A tryptophan on one of the target's helices stood out at this site, with a leucine and an asparagine in the turns before it and aspartates in the turns after. The target was a tetracycline repressor-like C-terminal domain-containing protein from Streptomyces, and the binder a helical miniprotein of 92 residues. All structures were computed, and every change in binding reflects how a prediction model scored the interface, with nothing measured.

Target sequence: MVTYGRDEVSRGTVFLVGVLTAHIIGQQDGGGADRLDPLSDLIPAVIRKLPSFELADPAQVPMVTGVLMAAAMGMNTVAWRDQFGTIPPKEALAHNFVLWLLADLFDSLVEQPSATDLLMRETFNSMTAEPG

Starting binder: MKKEIKKLAKVVAKEVVKRIKKGRDLEFLLFQAYVDAVLFLGPEEVKEFFKELAKVLKEKLDELDEEAKEKLKEFIKMLKKEIKKMEEEEEQ

Predicted complex (target, then binder):
Amino acid sequence: MVTYGRDEVSRGTVFLVGVLTAHIIGQQDGGGADRLDPLSDLIPAVIRKLPSFELADPAQVPMVTGVLMAAAMGMNTVAWRDQFGTIPPKEALAHNFVLWLLADLFDSLVEQPSATDLLMRETFNSMTAEPG
Amino acid sequence: MKKEIKKLAKVVAKEVVKRIKKGRDLEFLLFQAYVDAVLFLGPEEVKEFFKELAKVLKEKLDELDEEAKEKLKEFIKMLKKEIKKMEEEEEQ
């Protein structure tokens, strides 16, 4: 296992929130005819469940929401978050709790318990497979 | 820091058990637990966190049906393997 610093893991978590959110939204858009904003359901559902993690600090909800909004709008979540400086530890932890929840949602939407795992493996493989 | 390690281990153990029942991939669960530890505790505390997590998860085995119990036992073995790797790296 390669050892990573807290900042690298924090930015990686924000990146993965972006990836997973984009794929969840893609599942909502697959029907074509229904243009309901999945954002009005996705973000509230995640934020509503965040307190189920005892260590989730509610003060982090605005920035968690901001990253989710940026992802839903198709923005680079790391670039968007970098505008606000270094990610504090309590915020970073909240992002990873969000990732726990997004994984639940994605696996449920595609009806496959390992769907998020496969997506993460594909994402990492595509990052290392590009010849340069 | 020992108090924070115990707090996080309880939180993560609850989430691990919940997702094992749902069939989530064990390597992904290990990744998620690792990330929580780095973010909340710092990378230097991951080994002690994994030790505490394994302890808490062992206590939860009796709450599970046989299928989930076997998967949780496998996850605990994965934690012990990672602890051993980290101890070997510290000898470098």

That tryptophan, Trp100, met the binder's first and second helices. The second ran across the site from the target's Met120 to its Val9 and Arg6, while the loop between the helices faced the target's Asp104, Asp107 and Asp117. Each design was built on the incumbent, the best binder so far, and compared with it.

With E15D, in the binder's first helix, predicted binding was reduced. Aspartate still touched the target's Phe53 and Trp100, but the hydrogen bond from binder Asp36 to Trp100 disappeared. The charge was the same, which suggested that the shorter reach was the difficulty.

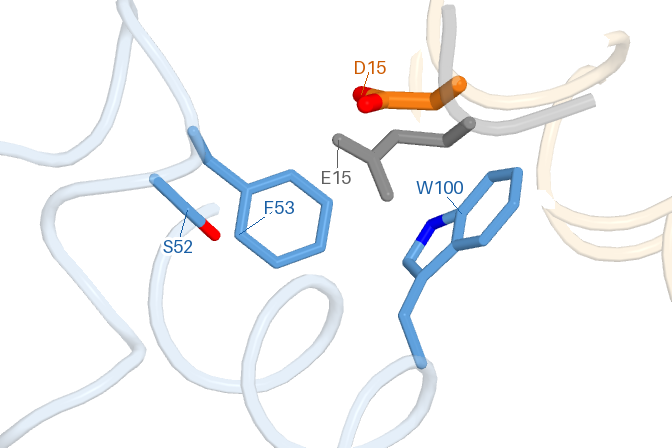
E15D beside target Ser52, Phe53 and Trp100, with the old side chain gray, the new one orange and target residues blue. In every panel, a dashed line is a polar contact in that particular model; only those that persist from model to model count as bonds in the text.

L39M, in the second helix, lowered predicted affinity. Leucine had nestled among the target's Val9, Ser10, Ala92 and Leu93, its backbone hydrogen-bonded to Arg6. Methionine lost that bond and the Ser10 contact, perhaps because a long, flexible chain sat poorly in this hollow.

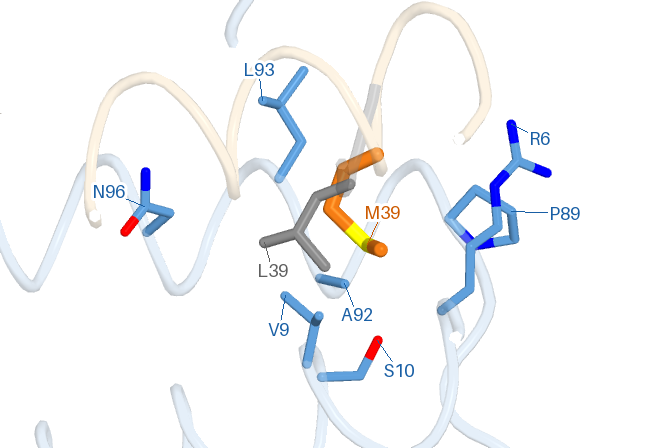
L39M among target Arg6, Val9, Ser10, Ala92 and Leu93.

When K14R and E15R were made together, the modelled interface deteriorated sharply. Binder Lys14 had only grazed the target's Ser52, while Glu15 lay against Phe53 and Trp100. The new binder could not be placed with confidence, so neither arginine could be singled out.

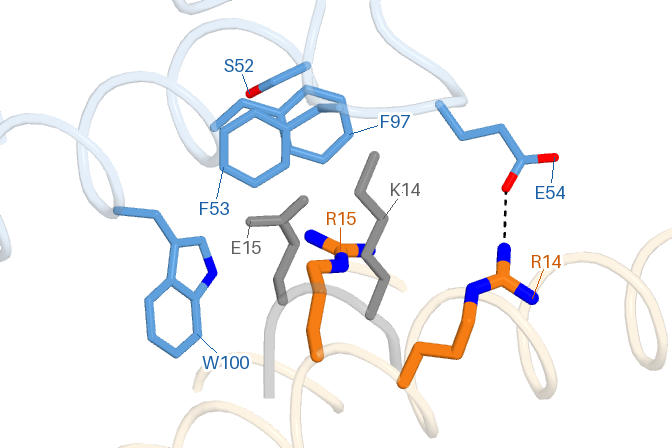
K14R and E15R near target Ser52, Phe53, Glu54 and Trp100.

The loop replacement R24P left predicted binding essentially unchanged. Proline gave up the arginine's salt bridges to target Asp104 and Asp107 and merely brushed Pro113. Binder Lys22 and Arg19 formed new bridges to those aspartates, which may have compensated.

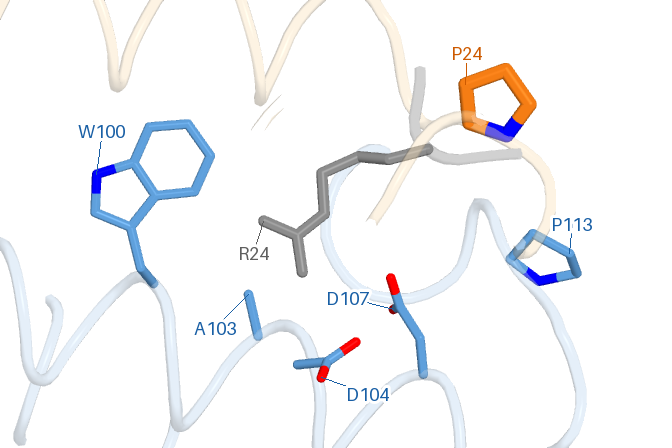
R24P near target Ala103, Asp104, Asp107 and Pro113.

E15L was predicted to destabilize the complex severely. Leucine touched the target's Phe53 and Trp100 just as glutamate had, so the contacts did not explain the loss. Despite its aromatic neighbors, the position may have needed a polar tip.

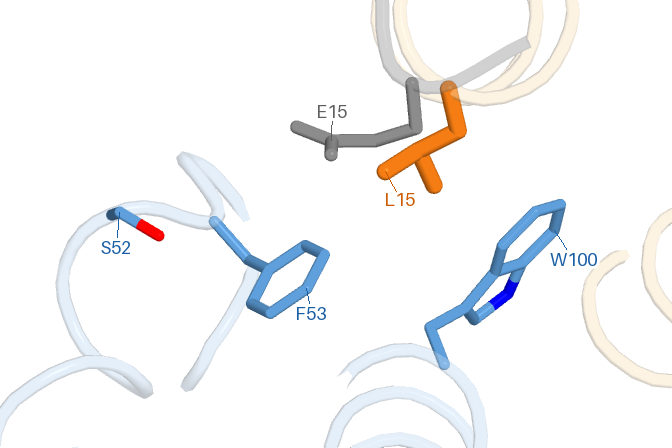
E15L beside target Ser52, Phe53 and Trp100.

L39V improved predicted binding and became the incumbent. Valine kept the backbone bond to target Arg6 and the contacts with Val9, Ser10, Ala92 and Leu93, although neighboring Val38 lost its own bond to Arg6. A compact, branched side chain probably fitted the hollow more easily than leucine or methionine.

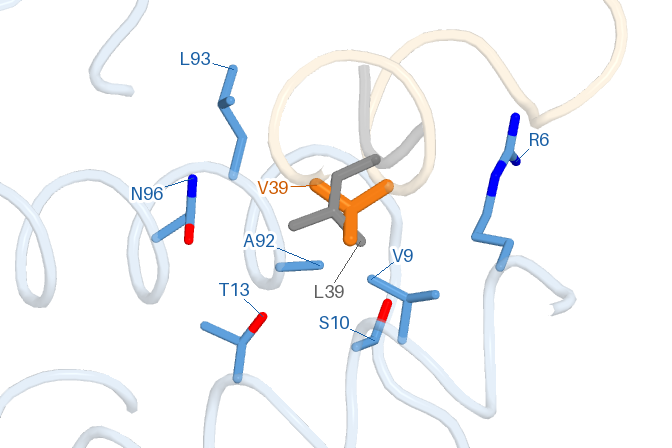
L39V among target Arg6, Val9, Ser10, Ala92 and Leu93.

Adding E15W gave a design that was inferior by the score. The indole retained the target's Phe53 and Trp100 and also reached Ser52, but this wider contact evidently did not make up for the missing carboxylate.

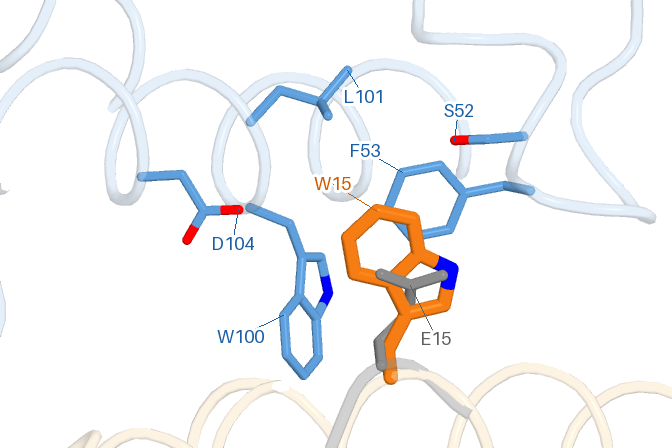
E15W beside target Ser52, Phe53 and Trp100.

Y34T, in the second helix, made no real difference to predicted affinity. Tyrosine had only skimmed the target's Val2 and Tyr4, and threonine settled against Met1 instead. The ring had apparently been contributing little, and Tyr34 stayed.

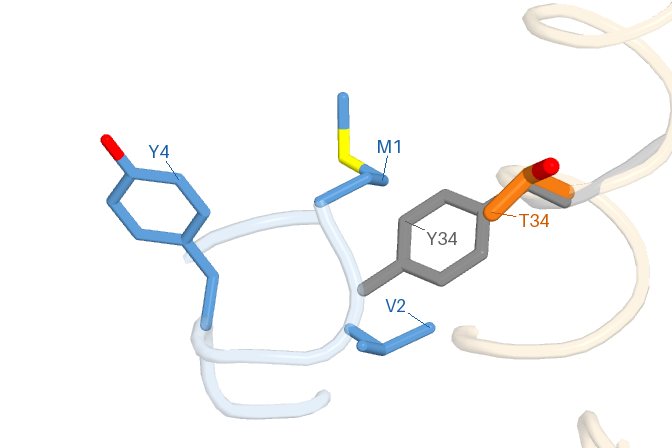
Y34T near target Met1, Val2 and Tyr4.

After V35F, one position along, the modelled interface was about as good as before. Valine had rested on the target's Val9 and Asn96. Phenylalanine kept Val9, extended to Phe124 and bonded to Asn96 through its backbone, so there seemed to be room for a ring but no reward for it.

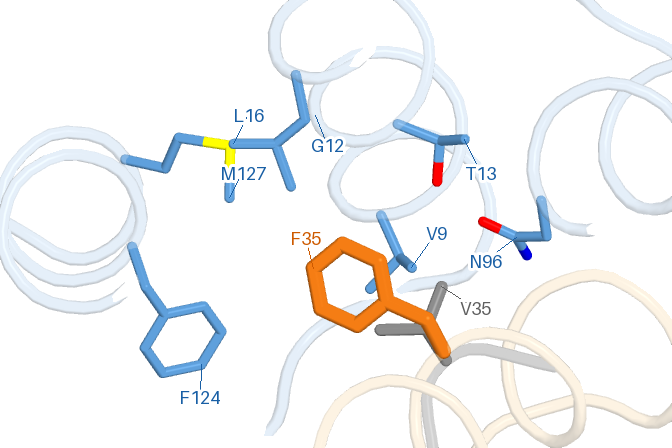
V35F among target Val9, Thr13, Leu16, Asn96 and Phe124.

The pair V12A and E27H also left predicted binding where it was. Binder Val12 had lain at the fringe of the target's Trp100, and Glu27 at the fringe of Arg121. Neither new residue held a lasting contact, and there had probably been little to lose.

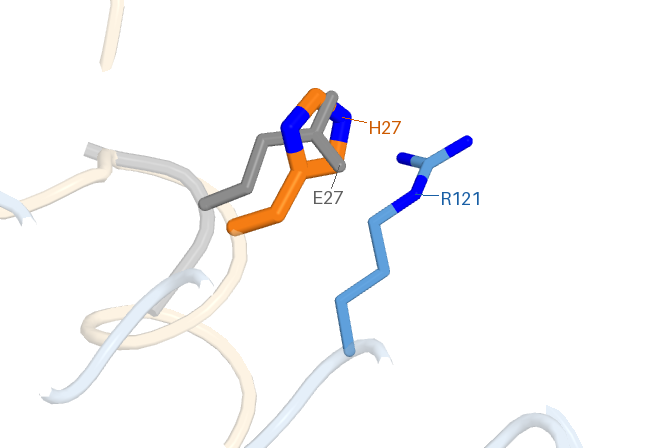
E27H near target Arg121.

Y34W raised predicted affinity and was carried forward with Val39. Where tyrosine had hardly reached the target, tryptophan lay against its Tyr4 and Val9, and binder Phe40 gained a contact with Pro89. The broader ring plausibly covered a nonpolar patch that both tyrosine and threonine had missed, outweighing the loss of the bridge from binder Arg24 to Asp107.

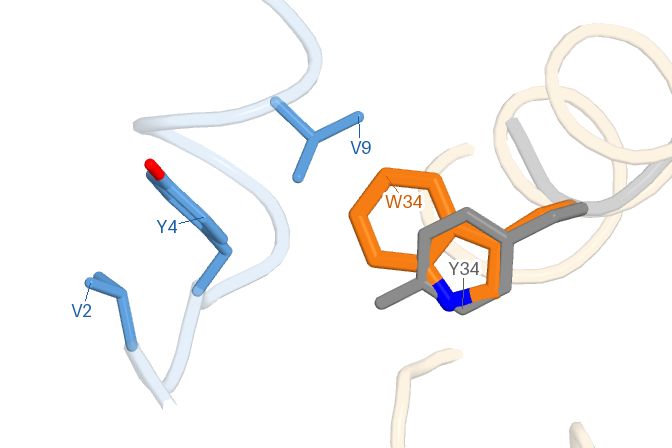
Y34W beside target Val2, Tyr4 and Val9.

On this new incumbent, E15F reduced predicted binding. Phenylalanine added the target's Phe97 to the existing Phe53 and Trp100 contacts, while binder Arg24 switched from Asp104 to Asp117. As with leucine and tryptophan, hydrophobic bulk seemed a poor substitute for a polar end.

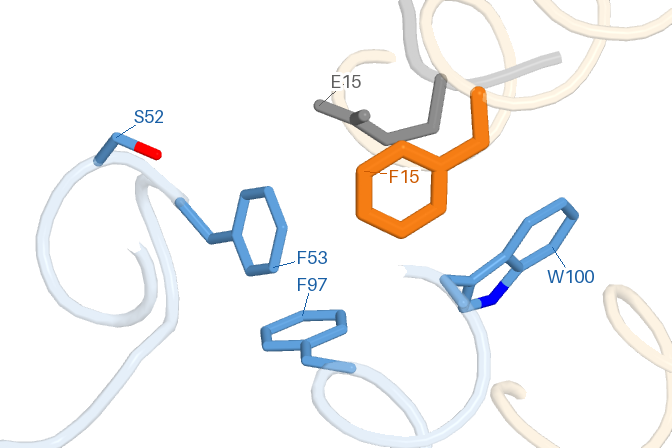
E15F among target Ser52, Phe53, Phe97 and Trp100.

Q32V, in the second helix, was level with the incumbent by the score. Like glutamine, valine leaned on the target's Trp100 and bonded to Asn96 through its backbone. That bond required no side-chain amide, which probably explained the tolerance.

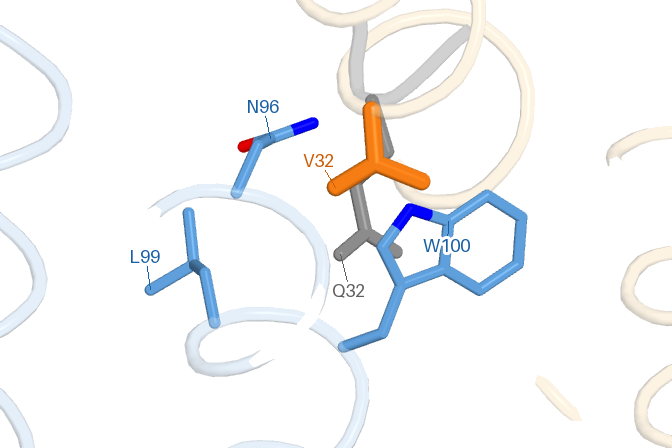
Q32V beside target Asn96, Leu99 and Trp100.

With V39Y, predicted affinity was much lower. Tyrosine kept valine's packing partners and made hydrogen bonds to the target's Thr13 and the backbone of Val9 and Ser10, but the bond to Arg6 went. Binder Leu8 and Val11 also lost target Leu93 and Phe97, respectively, as though an oversized ring had levered the binder out of position.

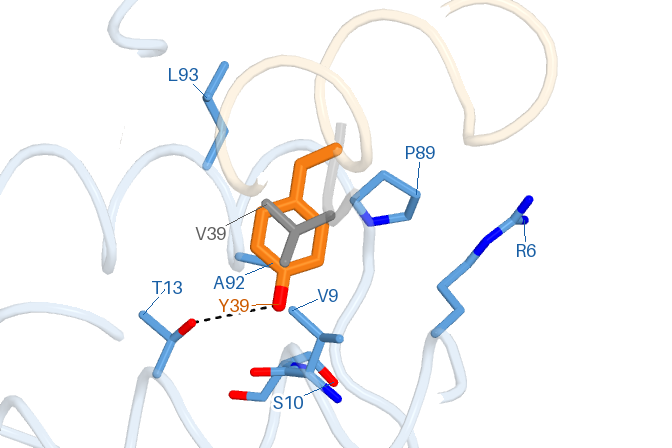
V39Y among target Arg6, Val9, Ser10, Thr13, Ala92 and Leu93.

E27M had no appreciable effect on predicted binding. In this incumbent Glu27, on the second helix, formed a salt bridge with target Arg121, whereas methionine found no regular partner. The ion pair may have been worth little, as is common near solvent.

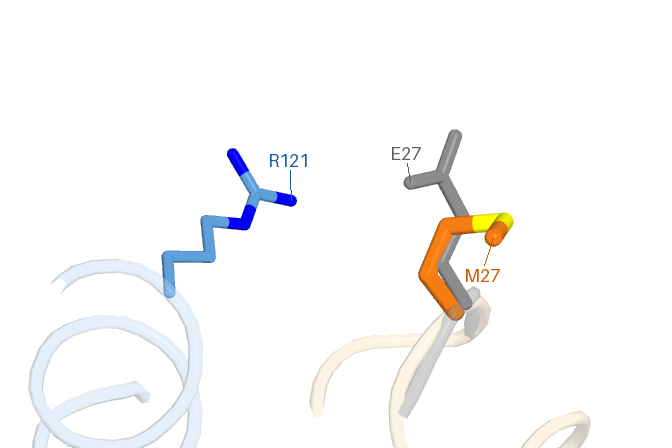
E27M near target Arg121.

L8Y, in the first helix, made the modelled interface far worse. Tyrosine touched the same target leucines, Leu55 and Leu93, but binder Val11 lost Phe97 and picked up Glu54. The larger, hydroxyl-bearing ring may have displaced the helix from a surface better suited to an aliphatic chain.

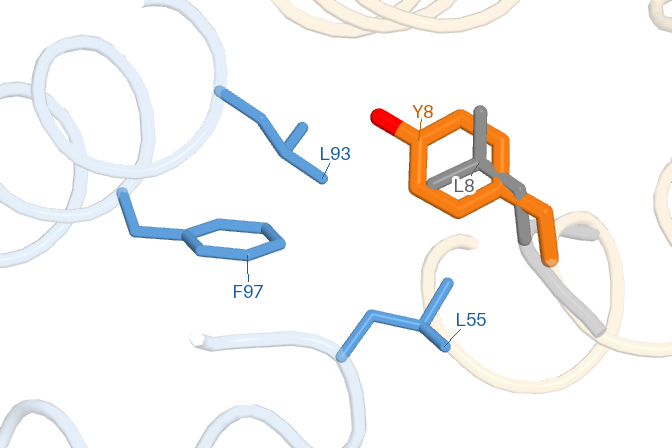
L8Y among target Leu55, Leu93 and Phe97.

Together, V38L and E89A were predicted to destabilize the complex. Leucine in the second helix kept valine's contact with target Val9 and added Arg6, while alanine in the fourth gave up a faint contact with Met1. Crowding near Arg6 was possible, but neither replacement was tested alone.

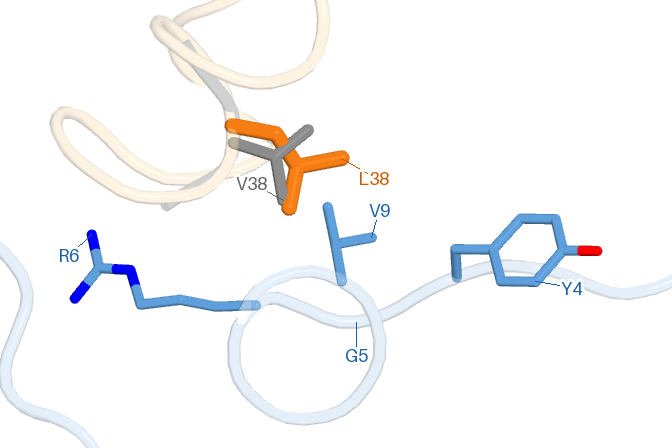
V38L near target Tyr4, Gly5, Arg6 and Val9.

Predicted affinity held steady with V35S. Serine surrendered valine's packing against target Val9 but hydrogen-bonded to Asn96 through both side chain and backbone, while binder Gln32 lost its bond there. With valine, phenylalanine and serine all tolerated, position 35 appeared undemanding.

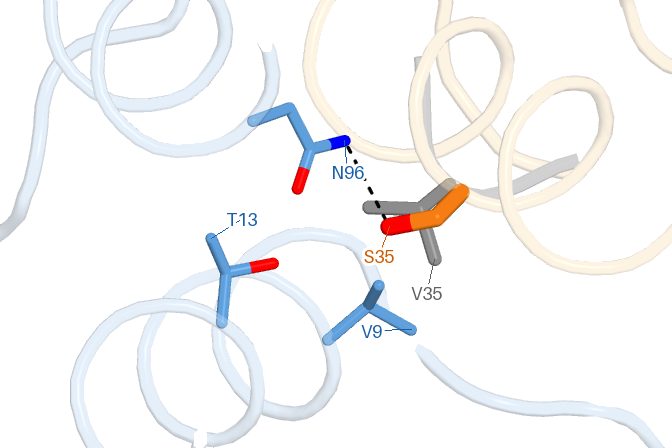
V35S near target Val9, Thr13 and Asn96.

E15Q combined with D25N improved the modelled interface, and both were kept. Glutamine preserved the contacts with target Phe53 and Trp100 and added a hydrogen bond to the backbone of Ser52, which its amide can donate and a carboxylate cannot. In the loop, asparagine still touched target Asp117 without the like-charge repulsion of aspartate, though the salt bridge to Arg121 was gone. Either replacement, or both, could have produced the gain.

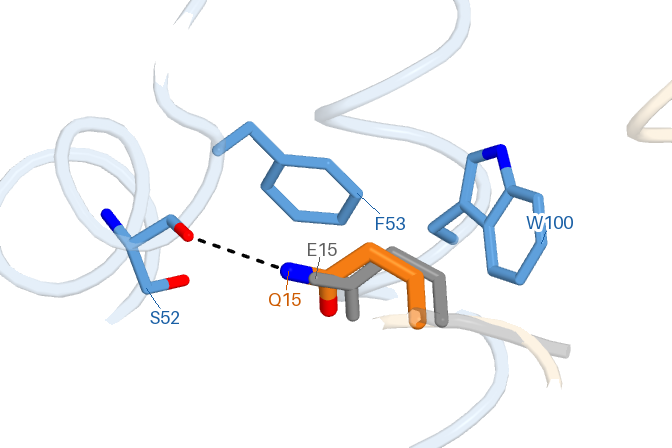
E15Q beside target Ser52, Phe53 and Trp100.

This design, carrying E15Q, D25N, Y34W and L39V, was the best overall. Its interface was confidently modelled, and its predicted binding was far better than that of the starting binder.

Final binder: MKKEIKKLAKVVAKQVVKRIKKGRNLEFLLFQAWVDAVVFLGPEEVKEFFKELAKVLKEKLDELDEEAKEKLKEFIKMLKKEIKKMEEEEEQ

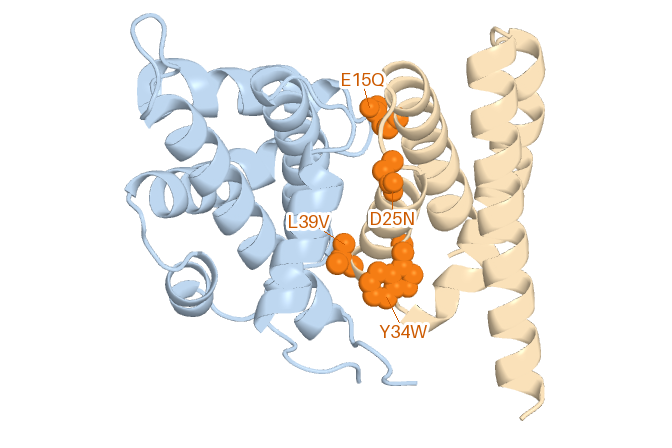
The final complex, with the target pale blue, the binder pale orange and side chains that differ from the start as orange spheres.

For this target, the predictions favored a second helix seated by compact valine at 39, against target Val9, Ala92 and Leu93, and by tryptophan at 34, over Tyr4 and Val9. In the first helix they favored leucine at 8, against target Leu55 and Leu93, and a polar residue of glutamate's length at 15, beside Phe53 and Trp100. The best version had glutamine there, along with neutral asparagine at 25 facing target Asp117. Binder Phe28 against target Met120, Asp36 bonded to Asn96 and Trp100, and Arg19 paired with Asp104 also lined the interface, but were never varied. Binder positions 24, 27, 32 and 35 accepted quite different side chains. The predictions argued against tyrosine at 8, methionine or tyrosine at 39, and shortened or hydrophobic residues at 15, as well as the paired replacements K14R with E15R and V38L with E89A.